# Designing a minibinder against Desulfovibrio nitrogenase

Target, nitrogenase from Desulfovibrio (possibly a single domain): MECTCIALLEDDQECLTTTKKCTRLAVWQRPPAGHGGESGPPPPGHGGETGRPPAGAWRRLKIIPFTLAGCYELVEMRHRLRMIKQHLPQGAVIAGTAISGLAYSELNHMGFCLCELERFSPEILDALAAEVAASAEPVAQVPAEPVAGDSPGAYTINLVEVQMAHPEVSSKKALRPFLAATPFVELEIICSHMPPWLEGHMKDHNLTCSRSRTQDGRLRLRISHALCDAGRNSAAGERS

Starting binder: MLEYKKLEDGRYTLTFTFDGKEQEYTKDNKQPFLNQILDDIIDDDDDIDDDLRKGLEDFIIKYFL

Modelled complex:
Amino acid sequence: MECTCIALLEDDQECLTTTKKCTRLAVWQRPPAGHGGESGPPPPGHGGETGRPPAGAWRRLKIIPFTLAGCYELVEMRHRLRMIKQHLPQGAVIAGTAISGLAYSELNHMGFCLCELERFSPEILDALAAEVAASAEPVAQVPAEPVAGDSPGAYTINLVEVQMAHPEVSSKKALRPFLAATPFVELEIICSHMPPWLEGHMKDHNLTCSRSRTQDGRLRLRISHALCDAGRNSAAGERS
Amino acid sequence: MLEYKKLEDGRYTLTFTFDGKEQEYTKDNKQPFLNQILDDIIDDDDDIDDDLRKGLEDFIIKYFL
Repeated sequence: MECTCIALLEDDQECLTTTKKCTRLAVWQRPPAGHGGESGPPPPGHGGETGRPPAGAWRRLKIIPFTLAGCYELVEMRHRLRMIKQHLPQGAVIAGTAISGLAYSELNHMGFCLCELERFSPEILDALAAEVAASAEPVAQVPAEPVAGDSPGAYTINLVEVQMAHPEVSSKKALRPFLAATPFVELEIICSHMPPWLEGHMKDHNLTCSRSRTQDGRLRLRISHALCDAGRNSAAGERS
Repeated sequence: MLEYKKLEDGRYTLTFTFDGKEQEYTKDNKQPFLNQILDDIIDDDDDIDDDLRKGLEDFIIKYFL
């Protein structure tokens, strides 16, 4: 994965800033390696002819107006953030001094790589792109739903790993479709905390839960169906 | 009513009443906490009470911009 686009959150003075304070995105691009588009040669007589060929040069190609200022409603803030996607290629990097929780949520969901920097200068662009490319792991290899175990009707999910691999997936998104549609004997959940909605769900669906700790200190929940009340069974049997 | 606090063990919690039941969202990190609220409550098609929706939205605007 090669990073070819880095957008900087800037204020009116062209200084790197936060999503809350920014007034624009300054978009830097470089040509992809190889032959994907315009293939103009490097100018003759420039660059080191005894070294490796020059990497594609970063250029500041456009400025996109963007601000959350004057926005007082969540739906409008989310709309403005989502409009950024139409101006940037898929997988672009967005960098600022801080990317706030709402902005992080929306921008990450749209597939942008998000970076926080203390300051910016053009010489860091190559290093930033390399760092992003090196940290691009195969995120989709972790299933975002419970998986079948070795025993019939046994399922397990590690929410900590799921949420690290898929930051947009809440516990509800990971678990609710399974709980609604899949018969199970036992569901094991590895998590850092009890999902807050889950206890109410278990009461409503006659489920029970036992808790324990893993060796690394995470919470292990084992969910199964509640046993029938013993009172109904006491009517069985004939007495002479 | 909405209550937000950082617990003694470093976790964050949001407590509120939804559908007649007390709800509690607790996470180690503010970002997964916000994502859960957005995805599980705000963006869900459930019949959320309008006053609760507004309260959660105002909470997000106040603490997560």

All structures and binding changes described here are computed predictions, not laboratory measurements.

## Candidate 1: Phe59Val

The binder's Phe59, in helix 2, makes no consistent contact with the target. The substitution is predicted to stabilize the complex and becomes the baseline. Valine makes no steady contact either, so the interface offers no explanation.

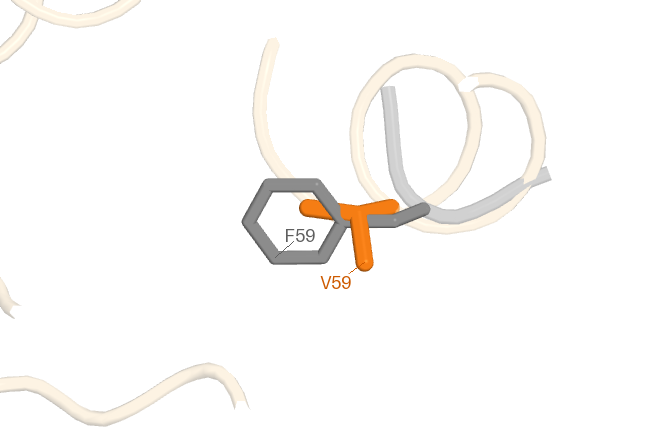
Phe59Val, with no target residue near enough to draw; close-ups show old side chains in gray, new ones in orange and target residues in blue. Throughout, dashed lines are the polar contacts of just the one model drawn; the discussion ignores those that don't recur across predictions.

## Candidate 2: Lys27Ala, Asp40Phe, Asp44Gln

Binder Lys27 (strand 3) grazes target Ser192, Asp40 (helix 1) hydrogen-bonds to target Ser171, and loop residue Asp44 forms a salt bridge with target Lys172.

Computed binding falls sharply, and the baseline stands. No reliable binding mode emerges. Removing two carboxylates from their polar partners is a plausible cause.

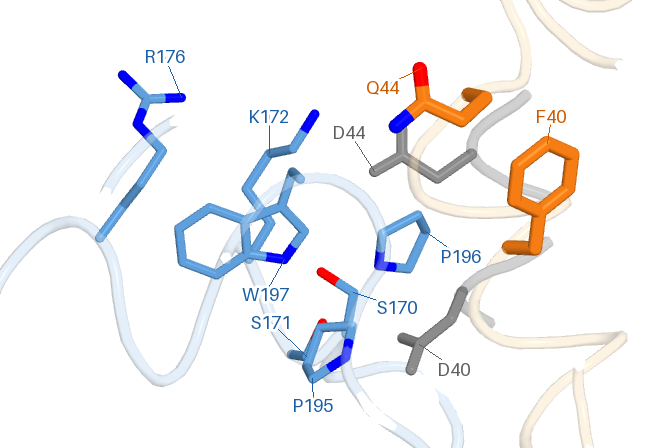
Asp40Phe and Asp44Gln near target Ser170, Ser171 and Lys172.

## Candidate 3: Phe16Ser, Gln31Leu, Asp39Glu

The binder's Phe16 (strand 2) brushes target Pro196. In helix 1, Gln31 hydrogen-bonds to the target's Ser105 and Gly101 backbone, while Asp39 rests against target Ser170.

The calculation strongly disfavors this candidate, which is dropped. Its placement is uncertain. Leucine cannot reproduce glutamine's hydrogen bonds, and serine may weaken the binder's own packing.

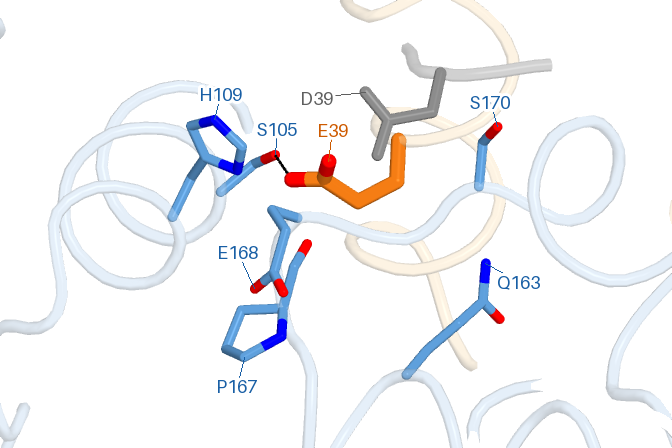
Asp39Glu near target His109, Glu168 and Ser170.

## Candidate 4: Thr26Asn, Phe64Leu

Binder Thr26 (strand 3) has no lasting target contact, while loop residue Phe64 shares a backbone hydrogen bond with target Leu102.

A much weaker binder is expected, so neither substitution is kept. No dependable complex is modelled. Leucine retains the same backbone groups, so that bond does not readily explain the loss.

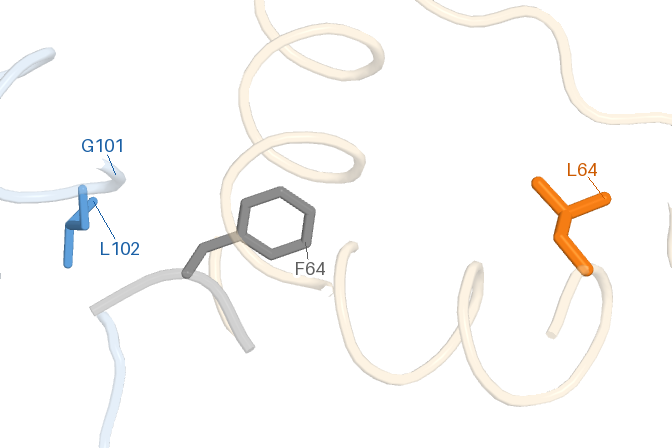
Phe64Leu, overlaid on the baseline pose, beside target Gly101 and Leu102.

## Candidate 5: Asn35Asp, Gln36Tyr, Glu57Asp

In binder helix 1, Asn35 hydrogen-bonds to target Ser105, and Gln36 skims target His193 and Pro195. Glu57, in helix 2, lies against target Leu74.

Computed binding goes up, and all three substitutions join the baseline. Asp35 and Asp57 keep the same partners, while Tyr36 packs against His193. Binder Leu38 also gains contact with target Arg78, and binder Asp44 a hydrogen bond to target Trp197. Tyrosine's broad ring may suit the histidine, although its contribution is not isolated.

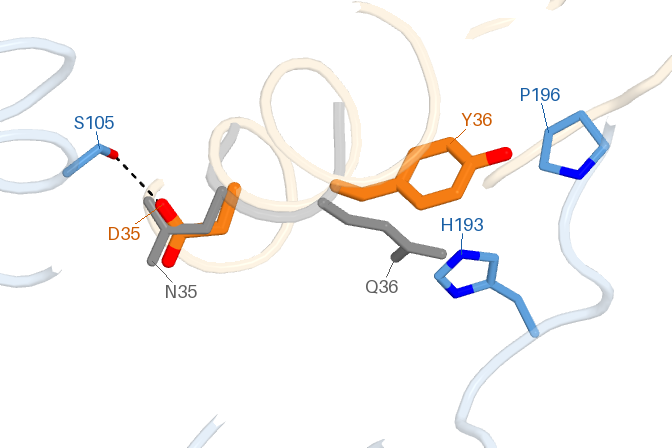
Gln36Tyr and Asn35Asp with target Ser105, His193 and Pro196.

## Candidate 6: Leu38Met, Asp43Ser, Asp47Asn

From binder helix 1, Leu38 contacts target Arg78 and Leu102, and Asp43 forms salt bridges with target Arg78 and Arg82. Asp47, in the following loop, has no steady partner.

These substitutions are predicted to destabilize the complex greatly and are discarded. The binder cannot be placed with confidence, perhaps because neutral serine leaves both arginines without their countercharge.

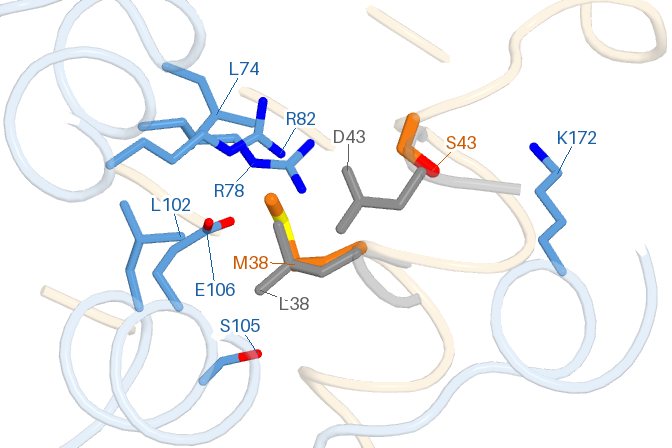
Leu38Met and Asp43Ser near target Arg78, Arg82 and Leu102.

## Candidate 7: Tyr25Met, Asp39Glu

The binder's Tyr25 (strand 3) packs against target His193, while Asp39 lightly touches target His109 and Ser170.

The pair is disfavored by the calculation, leaving the baseline unchanged. Met25 loses the histidine, and Glu39 only grazes target Gln163, Ser170 and Ser171. Binder Phe18 also leaves target Pro196 and Trp197. Lost aromatic packing may outweigh small gains elsewhere.

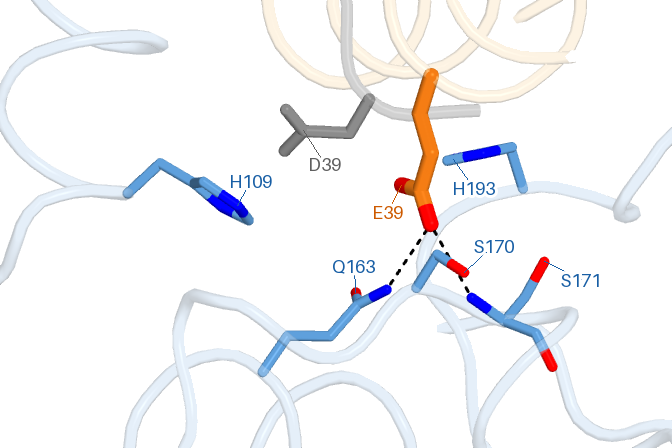
Asp39Glu among target His109, Gln163, Ser170 and Ser171.

## Candidate 8: Lys27Glu, Ile42Asp

Both binder residues make only glancing contacts: Lys27 with target Ser192, and Ile42 (helix 1) with target Leu74 and Arg78.

Computed binding drops steeply, and the candidate is set aside. The binder shifts, with Asp42 hydrogen-bonding to target Ser170 and Glu27 finding no steady partner. Binder Phe18 and Tyr25 lose their packing on target Pro196, Trp197 and His193. New polar bonds apparently fail to repay that loss.

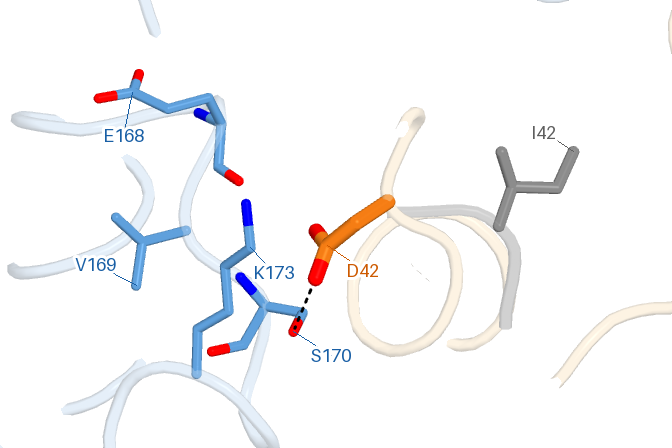
Ile42Asp near target Ser170 and Lys173, with the old binder overlaid on the new pose.

## Candidate 9: Asp39Ile, Ile41Leu

In binder helix 1, Asp39 makes marginal contact with target His109 and Ser170, and Ile41 has no steady partner.

This candidate is expected to be a stronger binder and becomes the baseline. Ile39 packs against target His109, Glu168 and Ser170, while Leu41 remains uninvolved. Binder Asp35 and Asp40 gain hydrogen bonds to target His109 and Gln163, respectively, although Asp44 loses its bond to target Trp197. Isoleucine probably fills the site better and removes a negative charge near Glu168, but Leu41 could help indirectly.

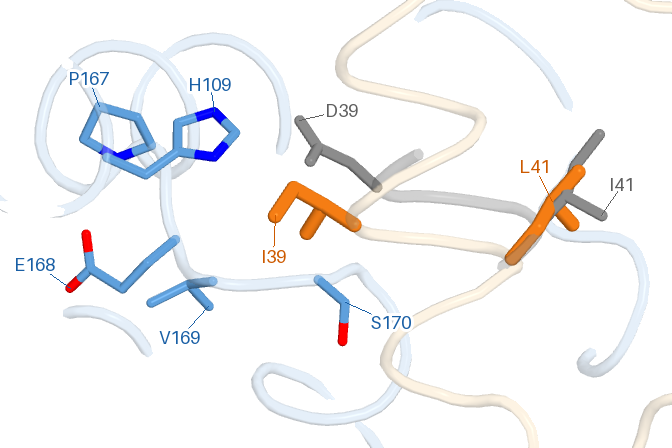
Asp39Ile and Ile41Leu, with target His109, Glu168 and Ser170.

## Candidate 10: Ile42Phe, Asp43Asn, Leu65Phe

Binder Ile42 brushes target Leu74 and Arg78, Asp43 pairs with target Arg78 and Arg82, and the terminal Leu65 nestles against target Met77 and Leu102.

A large destabilization is predicted, so the baseline is retained. No trustworthy arrangement is found. Asparagine resembles aspartate but lacks its charge, and the phenylalanines may add crowding.

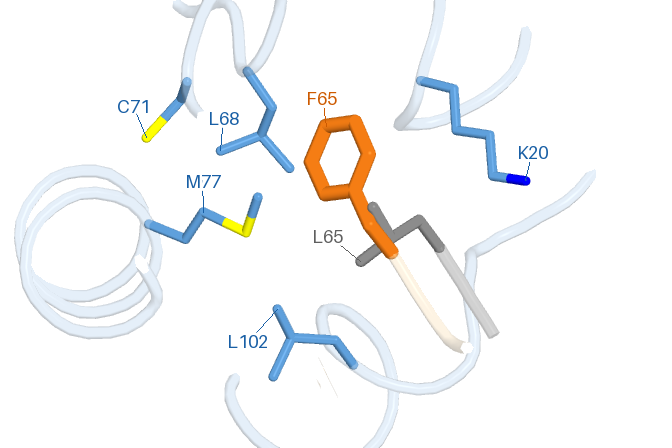
Leu65Phe near target Lys20, Met77 and Leu102.

## Candidate 11: Asp44Phe, Leu65Val

The binder's Asp44 hydrogen-bonds to target Ser170 and, through a backbone bond, to target Lys172. Binder Leu65 contacts target Met77 and Leu102.

Computed binding goes down, and neither substitution is carried forward. Val65 keeps both partners, whereas Phe44 trades hydrogen bonds for packing against target Gln163, Val169 and Ser170. Binder Ile39 and Asp40 lose their packing on Ser170, suggesting that the ring disturbs its neighbors.

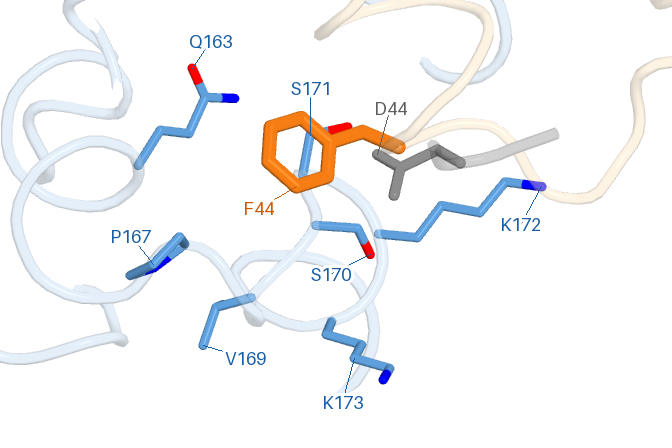
Asp44Phe beside target Gln163, Val169, Ser170 and Lys172.

## Candidate 12: Lys27Glu, Ile39Glu, Asp40Phe

Binder Lys27 skims target Ser192, Ile39 fits against target His109, Glu168 and Ser170, and Asp40 hydrogen-bonds to target Gln163 and Ser171.

The calculation heavily disfavors the combination, and the baseline holds. The binder moves: Glu27 pairs with target Arg213, Glu39 hydrogen-bonds to target Ser171 and His193, and Phe40 meets target Pro196. Binder Phe18 loses its packing, and binder Asp19 approaches the like-charged target Asp204. These costs likely exceed the gains.

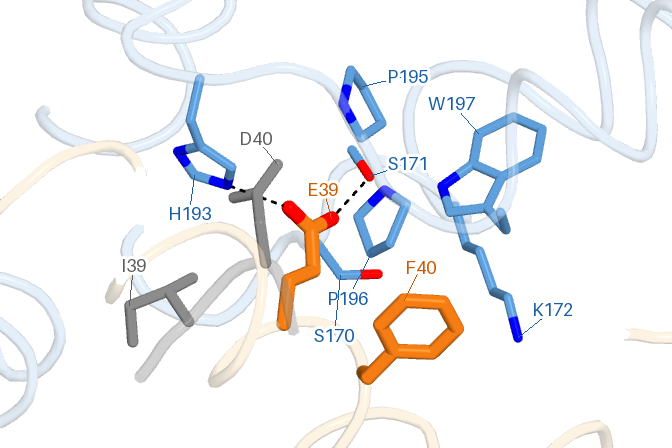
Ile39Glu and Asp40Phe near target Ser171, His193 and Pro196.

## Candidate 13: Asp44Phe

Only binder Asp44 changes, the loop residue hydrogen-bonded to target Ser170 and Lys172.

The result is expected to be a weaker binder and is not adopted. Phe44 lies against target Ser170 and Ser171 without either bond. Binder Lys21 also loses its salt bridge to target Glu199, and binder Asp35 its hydrogen bond to target His109. This substitution alone lowers computed binding, probably because a nonpolar ring cannot satisfy this polar loop.

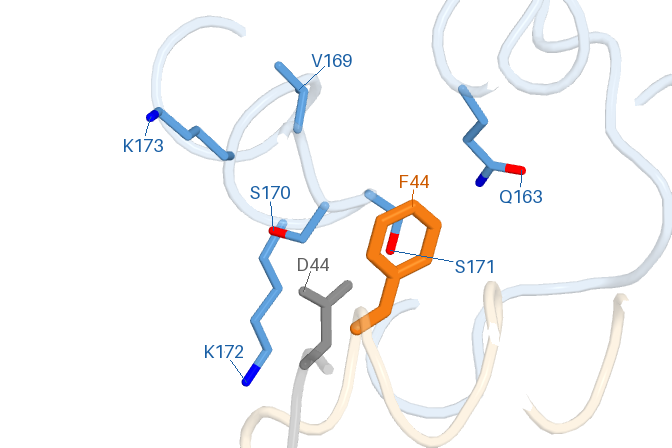
Asp44Phe beside target Ser170, Ser171 and Lys172.

## Candidate 14: Leu34Phe, Leu38Val, Asp47Ser

In binder helix 1, Leu34 sits against target Gly101, and Leu38 against target Arg78 and Leu102. Binder Asp47 now forms a salt bridge with target Lys172.

Computed binding declines greatly, so the candidate is abandoned. The docking is too uncertain to interpret. Crowding at Gly101, valine's shorter reach and the lost charge could each contribute.

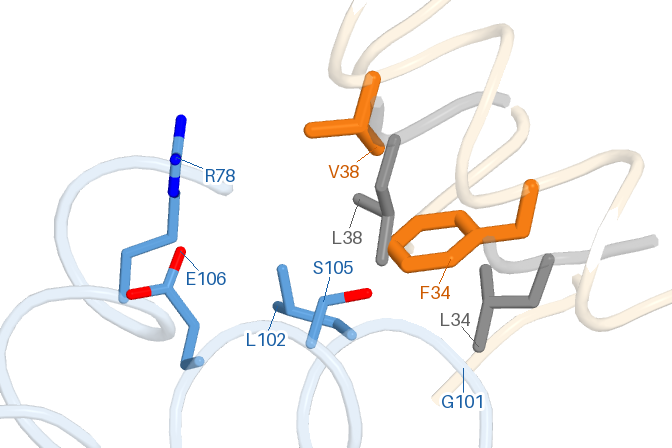
Leu34Phe and Leu38Val near target Arg78, Gly101 and Leu102.

## Candidate 15: Gln31Met, Asp40Asn, Asp47Glu

Binder Gln31 packs against target Tyr104 and hydrogen-bonds to target Ser105. Binder Asp40 bonds to target Gln163 and Ser171, and Asp47 pairs with target Lys172.

The set is predicted to destabilize the complex severely, and the baseline stays. Met31 makes only light contacts, Asn40 keeps just the Gln163 bond, and Glu47 loses the salt bridge despite retaining its charge. These polar contacts appear to need precise geometry.

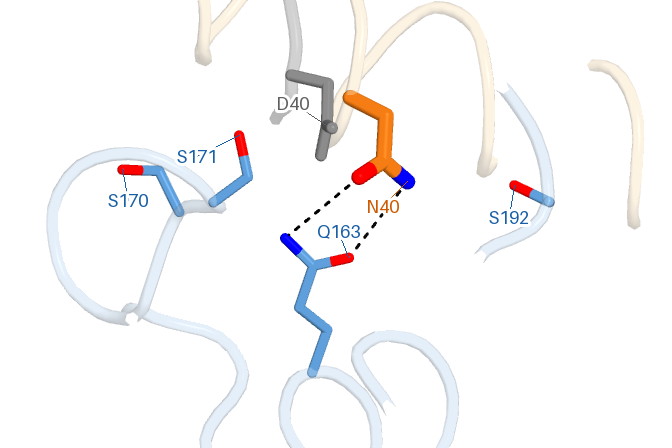
Asp40Asn with target Gln163, Ser170 and Ser171.

## The final design and what the target wants

Candidate 9 is the best overall, carrying Asn35Asp, Gln36Tyr, Asp39Ile, Ile41Leu, Glu57Asp and Phe59Val. Its interface is confidently modelled, and it is expected to bind far more strongly than the starting design.

Final binder: MLEYKKLEDGRYTLTFTFDGKEQEYTKDNKQPFLDYILIDLIDDDDDIDDDLRKGLDDVIIKYFL

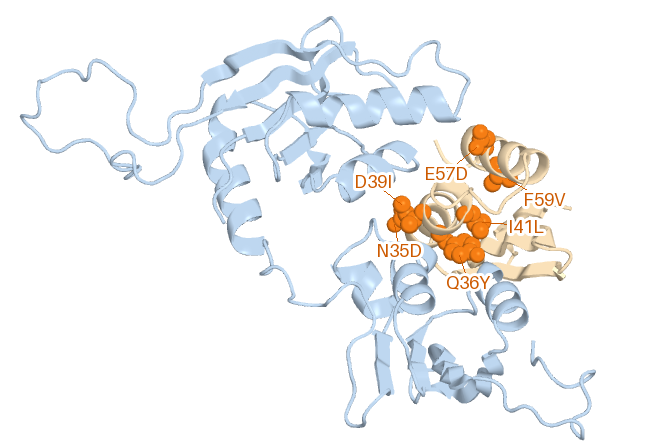
The final complex, with the target pale blue, the binder pale orange and substituted side chains as orange spheres.

The predictions favor a binder helix 1 that combines packing with well-placed polar groups. Gln31 and Asp35 hydrogen-bond to target Ser105, Leu34 and Leu38 cover target Gly101 and Leu102, and nonpolar Ile39 fits beside target His109 and Glu168. Aspartates at binder positions 40, 43, 44, 46 and 47 engage the target's Ser170–Lys172 stretch, Arg78, Arg82 and Arg176.

On either side, the favored design uses aromatic and aliphatic packing. Binder Phe16, Phe18, Tyr25 and Tyr36 meet target His193, Pro196 and Trp197, while binder Ile60, Ile61 and Leu65 cover target Leu74, Met77 and Leu102.

The calculations argue against phenylalanine at binder position 44, the one unfavorable substitution tested alone. With less certainty, since other substitutions accompanied them, they also discourage neutralizing binder Asp40 or Asp43, placing glutamate at 39, removing Gln31's amide, and gaining polar bonds at the expense of aromatic packing.